A helical minibinder against a pyrophosphokinase from Dysgonomonas

The binder covers a mostly helical face of 2-amino-4-hydroxy-6-hydroxymethyldihydropteridine pyrophosphokinase from Dysgonomonas, an enzyme of folate biosynthesis. Two target helices supply most of this surface, and nearby loops add two aromatic rings. The face mixes greasy patches with acidic and other polar side chains, so a binder has to satisfy both. Every structure, contact and outcome described here is a model's prediction, not a laboratory result, and whether any of these designs really binds is unknown.

Target sequence: MKTYLVSLGSNENRTENMVRCRQLLELCFQSIDYSDMLETEPVGEGFKGLFYNQLAVVYSDFELKDIKHSLKEIEKQLGRTPMDKSKGIVIIDLDVLAVDEKIVKSVDFTRPYISCLLSTLRVSQHLSFYEEYVNACVGVKKNIYL

Starting binder, 79 residues: GEEELDREIRRAIRAAMARMLARAGPEERERVFSLFVIAALRLAQGSRSRAFREAILALFERPDGTPEEIEEIFRRFPQ

Computed backbone of the complex, before any changes:
Amino acid sequence: MKTYLVSLGSNENRTENMVRCRQLLELCFQSIDYSDMLETEPVGEGFKGLFYNQLAVVYSDFELKDIKHSLKEIEKQLGRTPMDKSKGIVIIDLDVLAVDEKIVKSVDFTRPYISCLLSTLRVSQHLSFYEEYVNACVGVKKNIYL
Amino acid sequence: GEEELDREIRRAIRAAMARMLARAGPEERERVFSLFVIAALRLAQGSRSRAFREAILALFERPDGTPEEIEEIFRRFPQ
């Protein structure tokens, strides 16, 4: 069984799209732990609004490529199109950040909201490199997000 | 209640997906995942077609159900 750290993000119909996304994830995968959901400012230019961001830990025997394909299909079925980017819209964005304890999206991991979301994860497994990020984020969370 | 029914549907989807993936060749795996995401979405939306819901869940209970049969149900009940 492998552990997949997945990021969820939306800046359009955010509450509804995050709920629908979690429902599909739970229909497809038996075991998922979630972080809190955080309102964040967009990273980069051209986005039309504030995001909701959340992390999910998906526990699965499926390989990374199968997980990625399932996430891509969820994005498609929730209405993501190639034209969304030119409009500054993110209906839903799903991405794998880590597999077990290996980070596969290092740039995303340096963003402040990822560290803060990690600190709110309730997981049954030891995630030692996430603990280092959680410890660093504790001071920031007290000053910025609560 | 409602939550118990949702759990039963989730178990049926996952069990059928596991069986079909176990028989799938490497090139079929992506199609199987896509078919199950689509079926999951339609079941979650509370499809107006009771016949669709009954057909897809009956298929998922069969040990020998196939991805082609899922596609046939989608054709028979286009939404």

On the target, one helical stretch offers R20, Q23, L24, E26, L27 and C28, and the other offers D66, H69, S70, E73, I74 and Q77. The loops contribute F29, Q30 and F62. The starting binder met this face with its first two helices. In helix 1, R10, I13, R14, M17 and L21 ran from the target's E26 to Q30 region across to F62. In helix 2, R29 formed a salt bridge with target D66, and S34 hydrogen-bonded to target H69 and E73. Binder F33 packed against target F62, D66 and H69, while V37, I38, A40 and L41 covered the greasier ground around target L24, L27, I74 and Q77. Each mutant below was built on the running best at that point and compared with it.

1. The first mutant carried two changes in helix 1, I9V and R14D. The pair was predicted to be strongly damaging, and the starting design stayed the running best. Binder I9 had no steady contact with the target, whereas the R14 side chain had hydrogen-bonded to the backbone of target E26 and packed on C28, F29 and Q30. The model found no reliable bound arrangement for the mutant. A likely reason is that R14D placed a negative charge close to target E26, also negative, though I9V was changed alongside it.

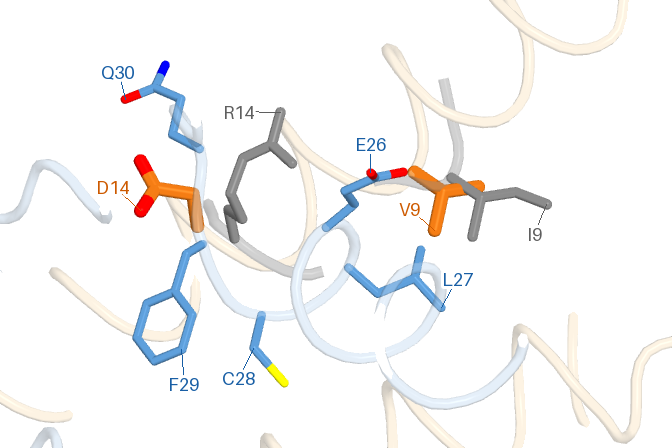
Close-up of the I9V and R14D changes, with old side chains in gray, new ones in orange and target residues E26, L27, C28, F29 and Q30 in blue. Throughout, dashed lines are the polar contacts of just the one model drawn; a bond that most other predictions lack is treated as absent in the text.

2. The next mutant combined R14H in helix 1 with E30Q at the start of helix 2. It was a better predicted binder than the running best and replaced it. The H14 side chain hydrogen-bonded to the backbone of target L27 and still packed on F29 and Q30, giving up the contact with C28. Binder residue 30 kept its packing on target H69 and the hydrogen bond its own backbone makes there. Removing the negative charge of E30 near acidic D66 may have helped, but the two changes came together and neither can be credited alone.

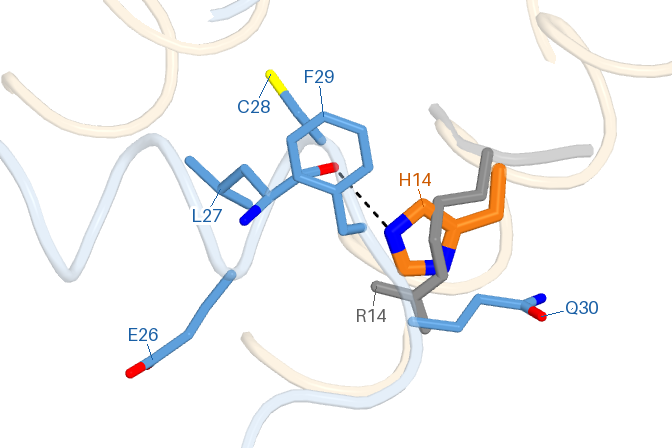
Close-up of the R14H change, with target residues E26, L27, C28, F29 and Q30.

3. This mutant had one change, L21K, in helix 1. It was expected to be a much weaker binder, so the running best was kept. Binder L21 had packed on target F62. K21 still touched that ring and gained a salt bridge with target D61, but the whole binder shifted. Binder R10 gained a salt bridge with target E26, while I13 lost L27, H14 lost F29 and M17 lost C28. The inference is that a charged side chain suits the greasy surface of F62 poorly, and that the new salt bridges did not make up for the lost packing.

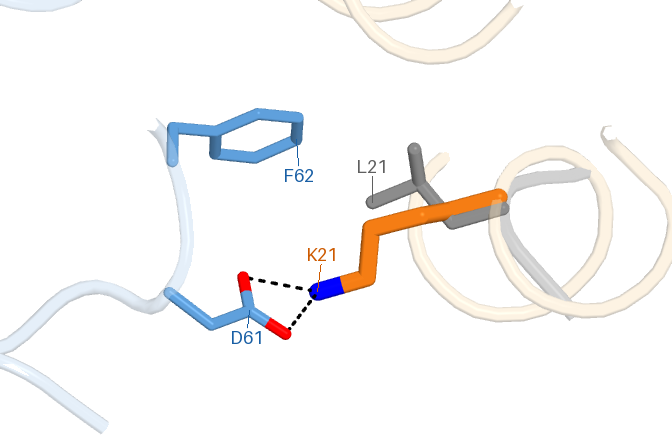
Close-up of the L21K change, with the old binder laid onto the new pose and target residues D61 and F62 drawn.

4. Here R29, near the start of helix 2, was changed to tryptophan, R29W. The change was predicted to be highly deleterious and was not carried forward. Binder R29 had held a salt bridge with target D66. W29 made only slight contact with target K65 and D66. Tryptophan is large but uncharged, so the probable cost was an acidic target residue left without its partner.

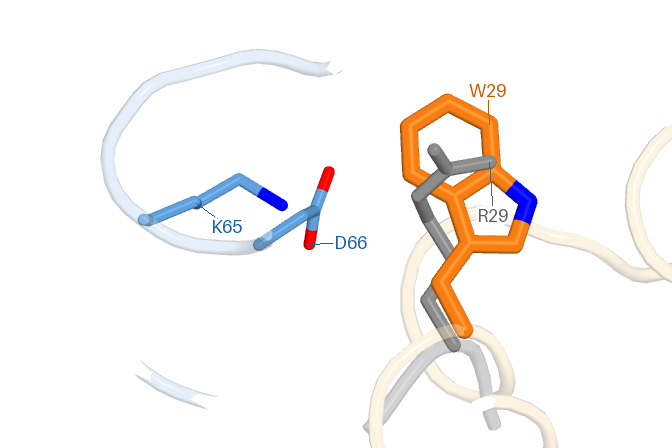
Close-up of the R29W change, with target residues K65 and D66.

5. Two changes in the middle of helix 2 made up this mutant, S34N and V37Y. Together they were expected to hurt binding badly, and the running best did not change. Binder S34 had hydrogen-bonded to target H69 and E73 and packed on E73, and V37 had packed on target C28, E73 and I74. With both replaced, the model no longer gave a dependable pose. Both new side chains are larger than the old ones, so crowding is a reasonable guess, but the mutant cannot say which change mattered more.

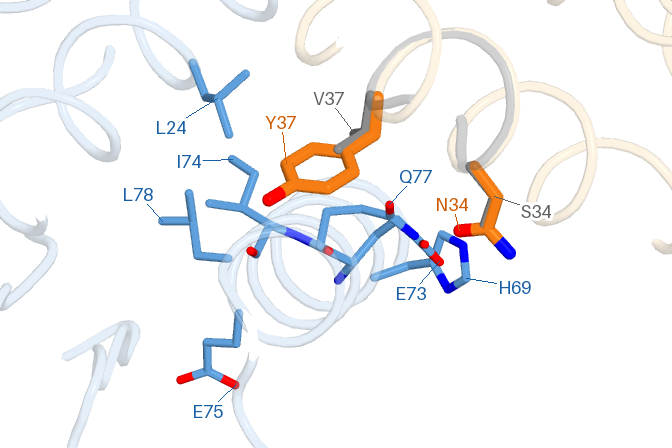
Close-up of the S34N and V37Y changes, with the mutant laid onto the earlier design's pose and target residues L24, H69, E73, I74, E75, Q77 and L78 drawn.

6. Position 29 was changed again, this time to tyrosine, R29Y. The mutant was a far poorer predicted binder, and R29 was retained. The salt bridge with target D66 disappeared once more, leaving Y29 with little more than a glancing contact there. As with tryptophan, an aromatic ring seems unable to stand in for the positive charge.

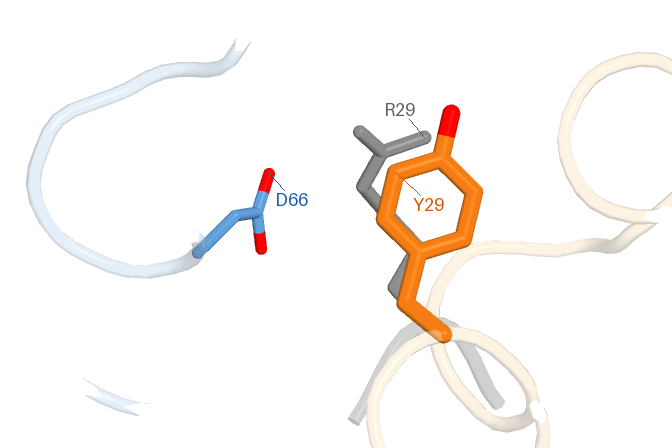
Close-up of the R29Y change, with target residue D66.

7. The single change here was F33H, in helix 2. It was predicted to be severely damaging and was dropped. Binder F33 had packed on target F62 and D66, and H33 kept only F62. Around it, Q30 gained a hydrogen bond and packing with target D66, and V37 reached S70. In helix 1, though, I13 lost L27, H14 lost F29 and M17 lost C28. Histidine is smaller and more polar than phenylalanine, which may be why the packing between the helices and the target loosened.

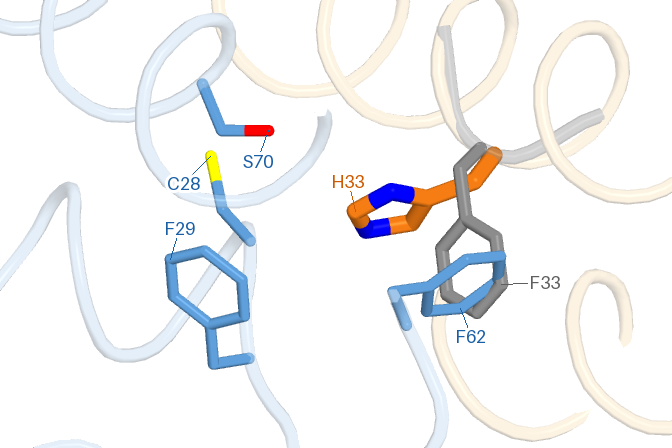
Close-up of the F33H change, with the old binder laid onto the new pose and target residues C28, F29, F62 and S70 drawn.

8. This mutant changed L41, further along helix 2, to histidine, L41H. It was expected to be a much stronger binder and became the running best. Binder H41 packed on the same target residues as L41 had, L24 and Q77, and the only listed gain was V37 packing on target S70. Histidine can offer polar contacts beside Q77 while still covering L24, but contacts this similar do not really explain so large a gain.

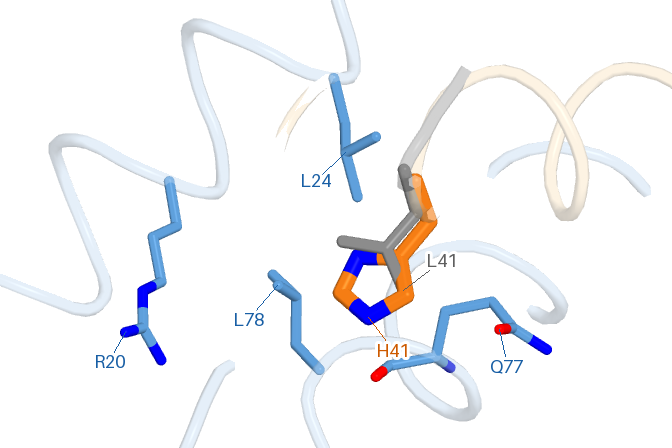
Close-up of the L41H change, with target residues R20, L24, Q77 and L78.

9. The changes here were A44V in helix 2 and I73V in helix 4. The pair was predicted to be neutral, and the running best was left as it was. Binder A44 had packed on target Q23, and V44 touched L24 as well. Residue 73 had no steady contact with the target before or after. The slightly larger valine evidently fitted at position 44, but the added contact brought no predicted benefit.

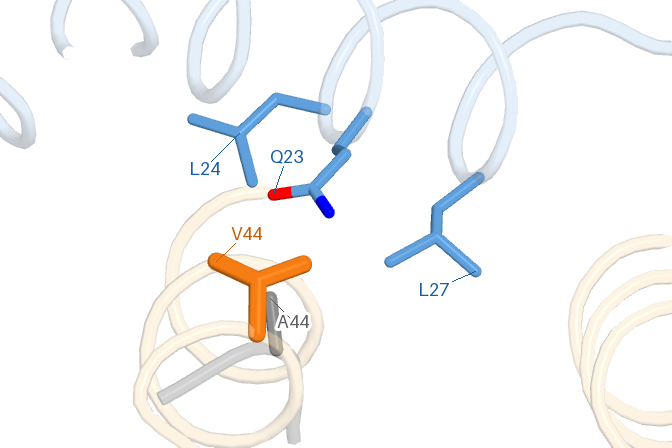
Close-up of the A44V change, with target residues Q23, L24 and L27.

10. Position 33 was changed to tyrosine, F33Y. This was predicted to be strongly deleterious, and F33 stayed. Binder Y33 still packed on target F62 and D66, and the only listed loss was M17's packing on F62. Tyrosine keeps the ring and adds a hydroxyl, so the added polarity may be what this position resists. The contacts alone would not have suggested a drop of this size.

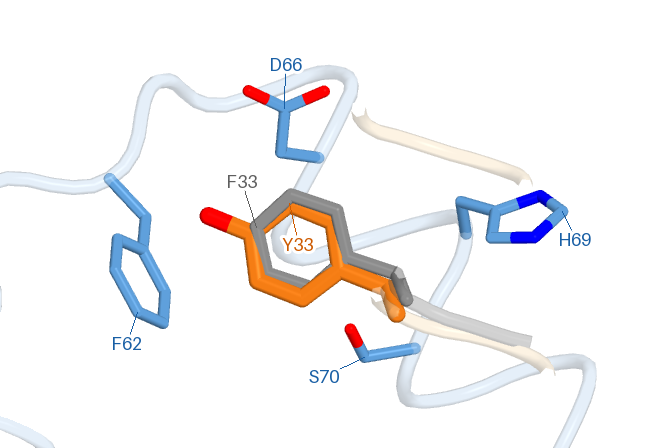
Close-up of the F33Y change, with target residues F62, D66, H69 and S70.

11. In helix 1, I13 was changed to methionine, I13M. The mutant was a poorer predicted binder, and the running best was kept. M13 packed on target L27 just as I13 had, while neighboring R10 lost its packing on target E26. Methionine is more flexible than isoleucine and may hold its place less firmly, but the contacts explain the result only weakly.

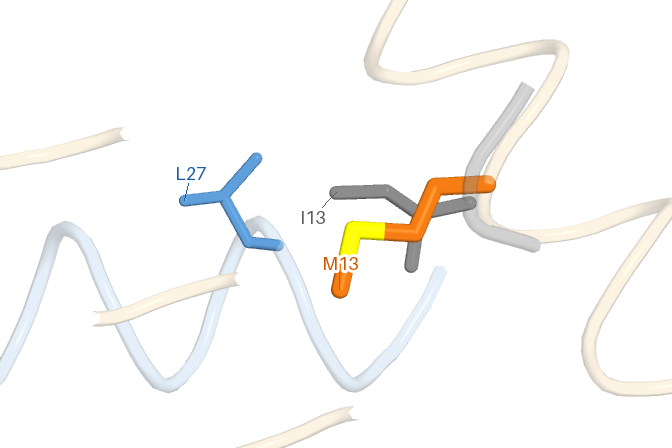
Close-up of the I13M change, with target residue L27.

12. Two neighbors in helix 2 were changed together, R29Q and Q30R. The mutant was expected to bind far more weakly, and neither change was carried forward. Q29 lost the salt bridge and scarcely touched target D66. R30 kept the backbone hydrogen bond and packing at target H69 and added a side-chain hydrogen bond there. The positive charge had in effect moved one position along, and the likely lesson is that it did not serve D66 from there.

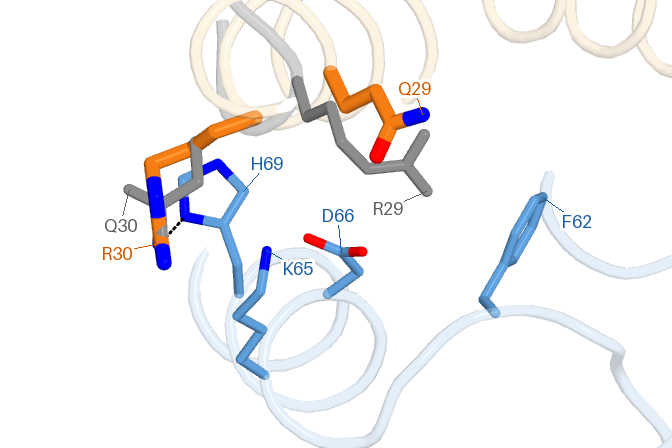
Close-up of the R29Q and Q30R changes, with target residues F62, K65, D66 and H69.

13. This mutant paired S34M with A44Q, both in helix 2. The combination was predicted to be very damaging, and the running best stood. M34 still packed on target E73 but lost the hydrogen bonds to H69 and E73. Q44 gained hydrogen bonds of its own, to target Q23 and to the backbone of R20. Methionine cannot replace serine's polar contacts, which probably counted against the mutant, though A44Q may have contributed.

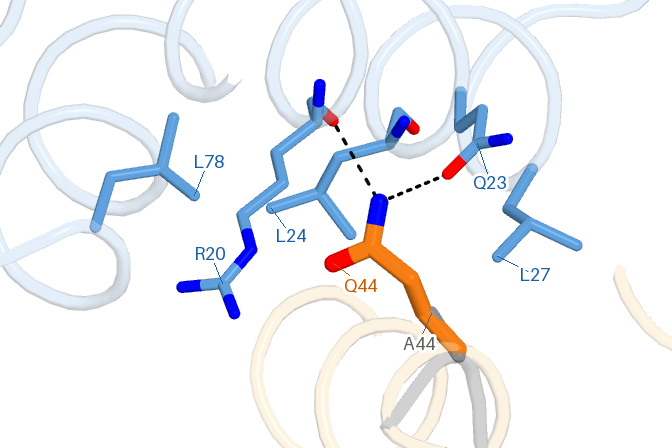
Close-up of the A44Q change, with target residues R20, Q23, L24, L27 and L78.

14. Q30F and A44G were introduced together in helix 2. They were predicted to be highly deleterious as a pair, and both were discarded. Binder Q30 had packed on target H69 and hydrogen-bonded to it through its backbone, and A44 had packed on target Q23. The model reached no trustworthy pose for the mutant, so there are no new contacts to compare. Phenylalanine would put a greasy ring in a polar setting, but its effect cannot be separated from that of glycine, which can loosen a helix.

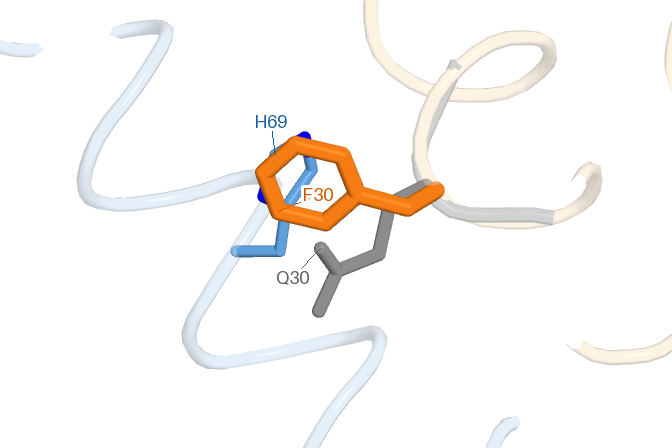
Close-up of the Q30F change, with the mutant laid onto the earlier design's pose and target residue H69 drawn.

15. The changes here were F33T and I38L, both in helix 2. The mutant was expected to be a weaker binder, by a clear margin, and the running best was retained. T33 kept target D66 but lost F62, while L38 packed on target Q77 as I38 had. Elsewhere, H14 lost its hydrogen bonds to the backbone of target E26 and L27, and V37 lost C28. H14 did gain packing on F62, and L21 on D66. Threonine is small and partly polar, so it probably filled the space beside F62 poorly, although I38L was changed too.

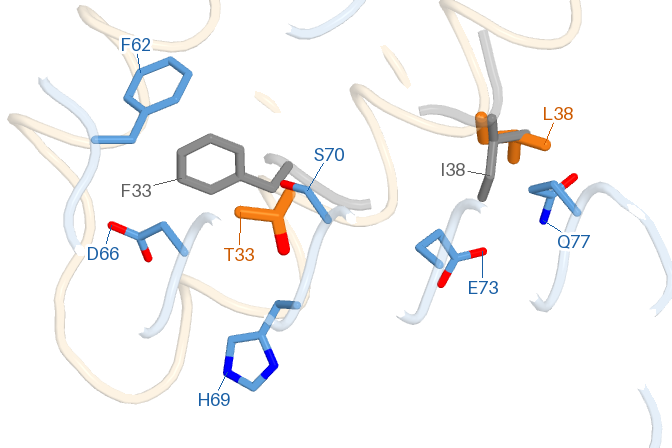
Close-up of the F33T and I38L changes, with target residues F62, D66, H69, S70, E73 and Q77.

16. Four changes in helix 2 came together in this mutant: R29I, Q30M, V37P and A44V. The set was predicted to be severely damaging, and none of it was kept. Before the changes, R29 had paired with target D66, Q30 had contacted H69, V37 had packed on C28, S70, E73 and I74, and A44 had touched Q23. No convincing pose emerged afterward. Proline commonly disrupts a helix and isoleucine carries no charge for D66, so there are at least two plausible causes, and this mutant cannot separate them.

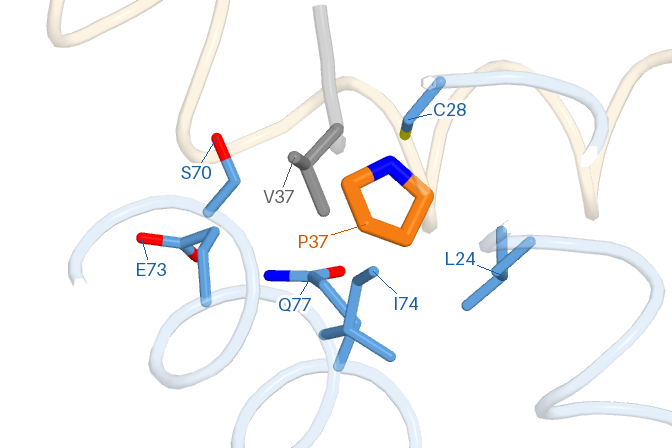
Close-up of the V37P change, with the mutant laid onto the earlier design's pose and target residues L24, C28, S70, E73, I74 and Q77 drawn.

17. This mutant also carried four changes: I13Y and L21V in helix 1, and F33L and A44V in helix 2. Together they were predicted to be beneficial, and the mutant became the running best. Y13 packed on target C28 as well as L27, and V21 stayed on F62. L33 gave up F62 but packed on D66 and H69, and V44 reached L27 as well as Q23. Binder L43 also gained L27, and H14 gained C28. Against that, R10 lost its packing on E26, H14 its hydrogen bond to the E26 backbone, and V37 its contact with C28. Wider nonpolar contact around L27 may account for the gain, but no single change can claim it.

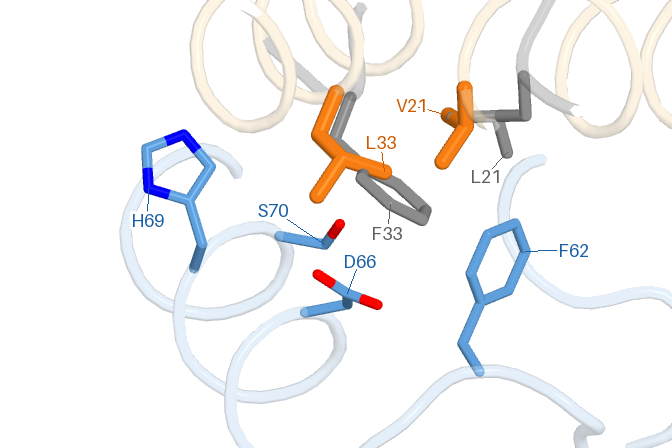
Close-up of the L21V and F33L changes, with target residues F62, D66, H69 and S70.

18. The last mutant changed Y13 to asparagine and S34 to alanine, Y13N and S34A. It was a much poorer predicted binder, and the running best was not replaced. N13 made a side-chain hydrogen bond to the backbone of target L27 but lost the packing on L27 and C28. A34 still packed on target E73 without the hydrogen bonds to H69 and E73, and L43 lost L27. Both changes removed contacts the running best had used, and the likely cost is shared between them in unknown proportion.

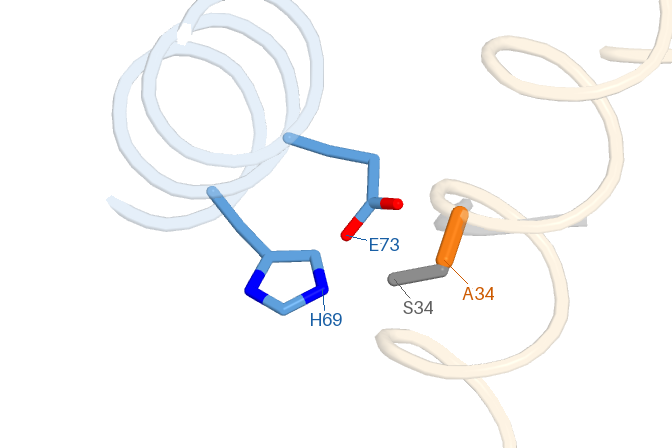
Close-up of the S34A change, with target residues H69 and E73.

The overall best was therefore the mutant that joined I13Y, L21V, F33L and A44V to the earlier R14H, E30Q and L41H. It was predicted to be a far stronger binder than the starting design, and its modelled interface was confident.

Final binder: GEEELDREIRRAYHAAMARMVARAGPEERQRVLSLFVIAAHRLVQGSRSRAFREAILALFERPDGTPEEIEEIFRRFPQ

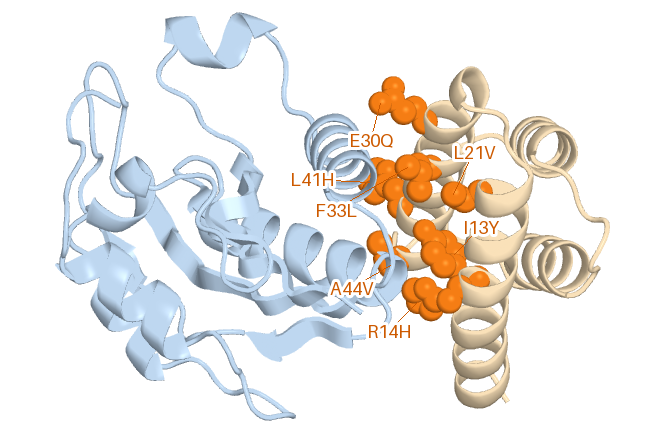
The whole final complex, with the target in pale blue, the binder in pale orange and the side chains that differ from the start shown as orange spheres.

What this target wants from a binder, as far as the predictions go, is a greasy center with a few well-placed polar contacts. The clearest requirement is a positive charge opposite target D66. Arginine at binder position 29 supplied it, and every mutant without it was predicted to be far worse, including two in which nothing else changed.

Beside target F62, the predictions favor nonpolar side chains. At position 21, lysine was strongly disfavored, while valine was accepted as part of a successful set. At position 33, histidine and tyrosine each hurt on their own and threonine hurt alongside another change. Leucine appeared in the final design, but only with three other changes, so its own effect is unknown.

Near target L27 and C28, position 13 seems to want a side chain that packs well. Tyrosine came in with the last improvement, methionine was poorer, and asparagine failed in a pair. At position 14, histidine is favored over aspartate, again with other changes present. At position 44, valine was tolerated and then kept, while glutamine and glycine appeared only in mutants that failed.

Serine at position 34 is best left alone. Its hydrogen bonds to target H69 and E73 were present in every running best, and every mutant that replaced it was far worse, though never as the only change. Valine at position 37 deserves similar caution, since tyrosine and proline were both tried only in failing combinations. At position 30, glutamine is the safest choice on this evidence.

Histidine at position 41 gave the largest single gain. In the final model it packed on target L24 and Q77 and also hydrogen-bonded to Q77, which hints that a side chain both polar and able to pack suits that spot. The broader caution is that a new hydrogen bond or salt bridge did not rescue a mutant that had lost established packing or charge pairing.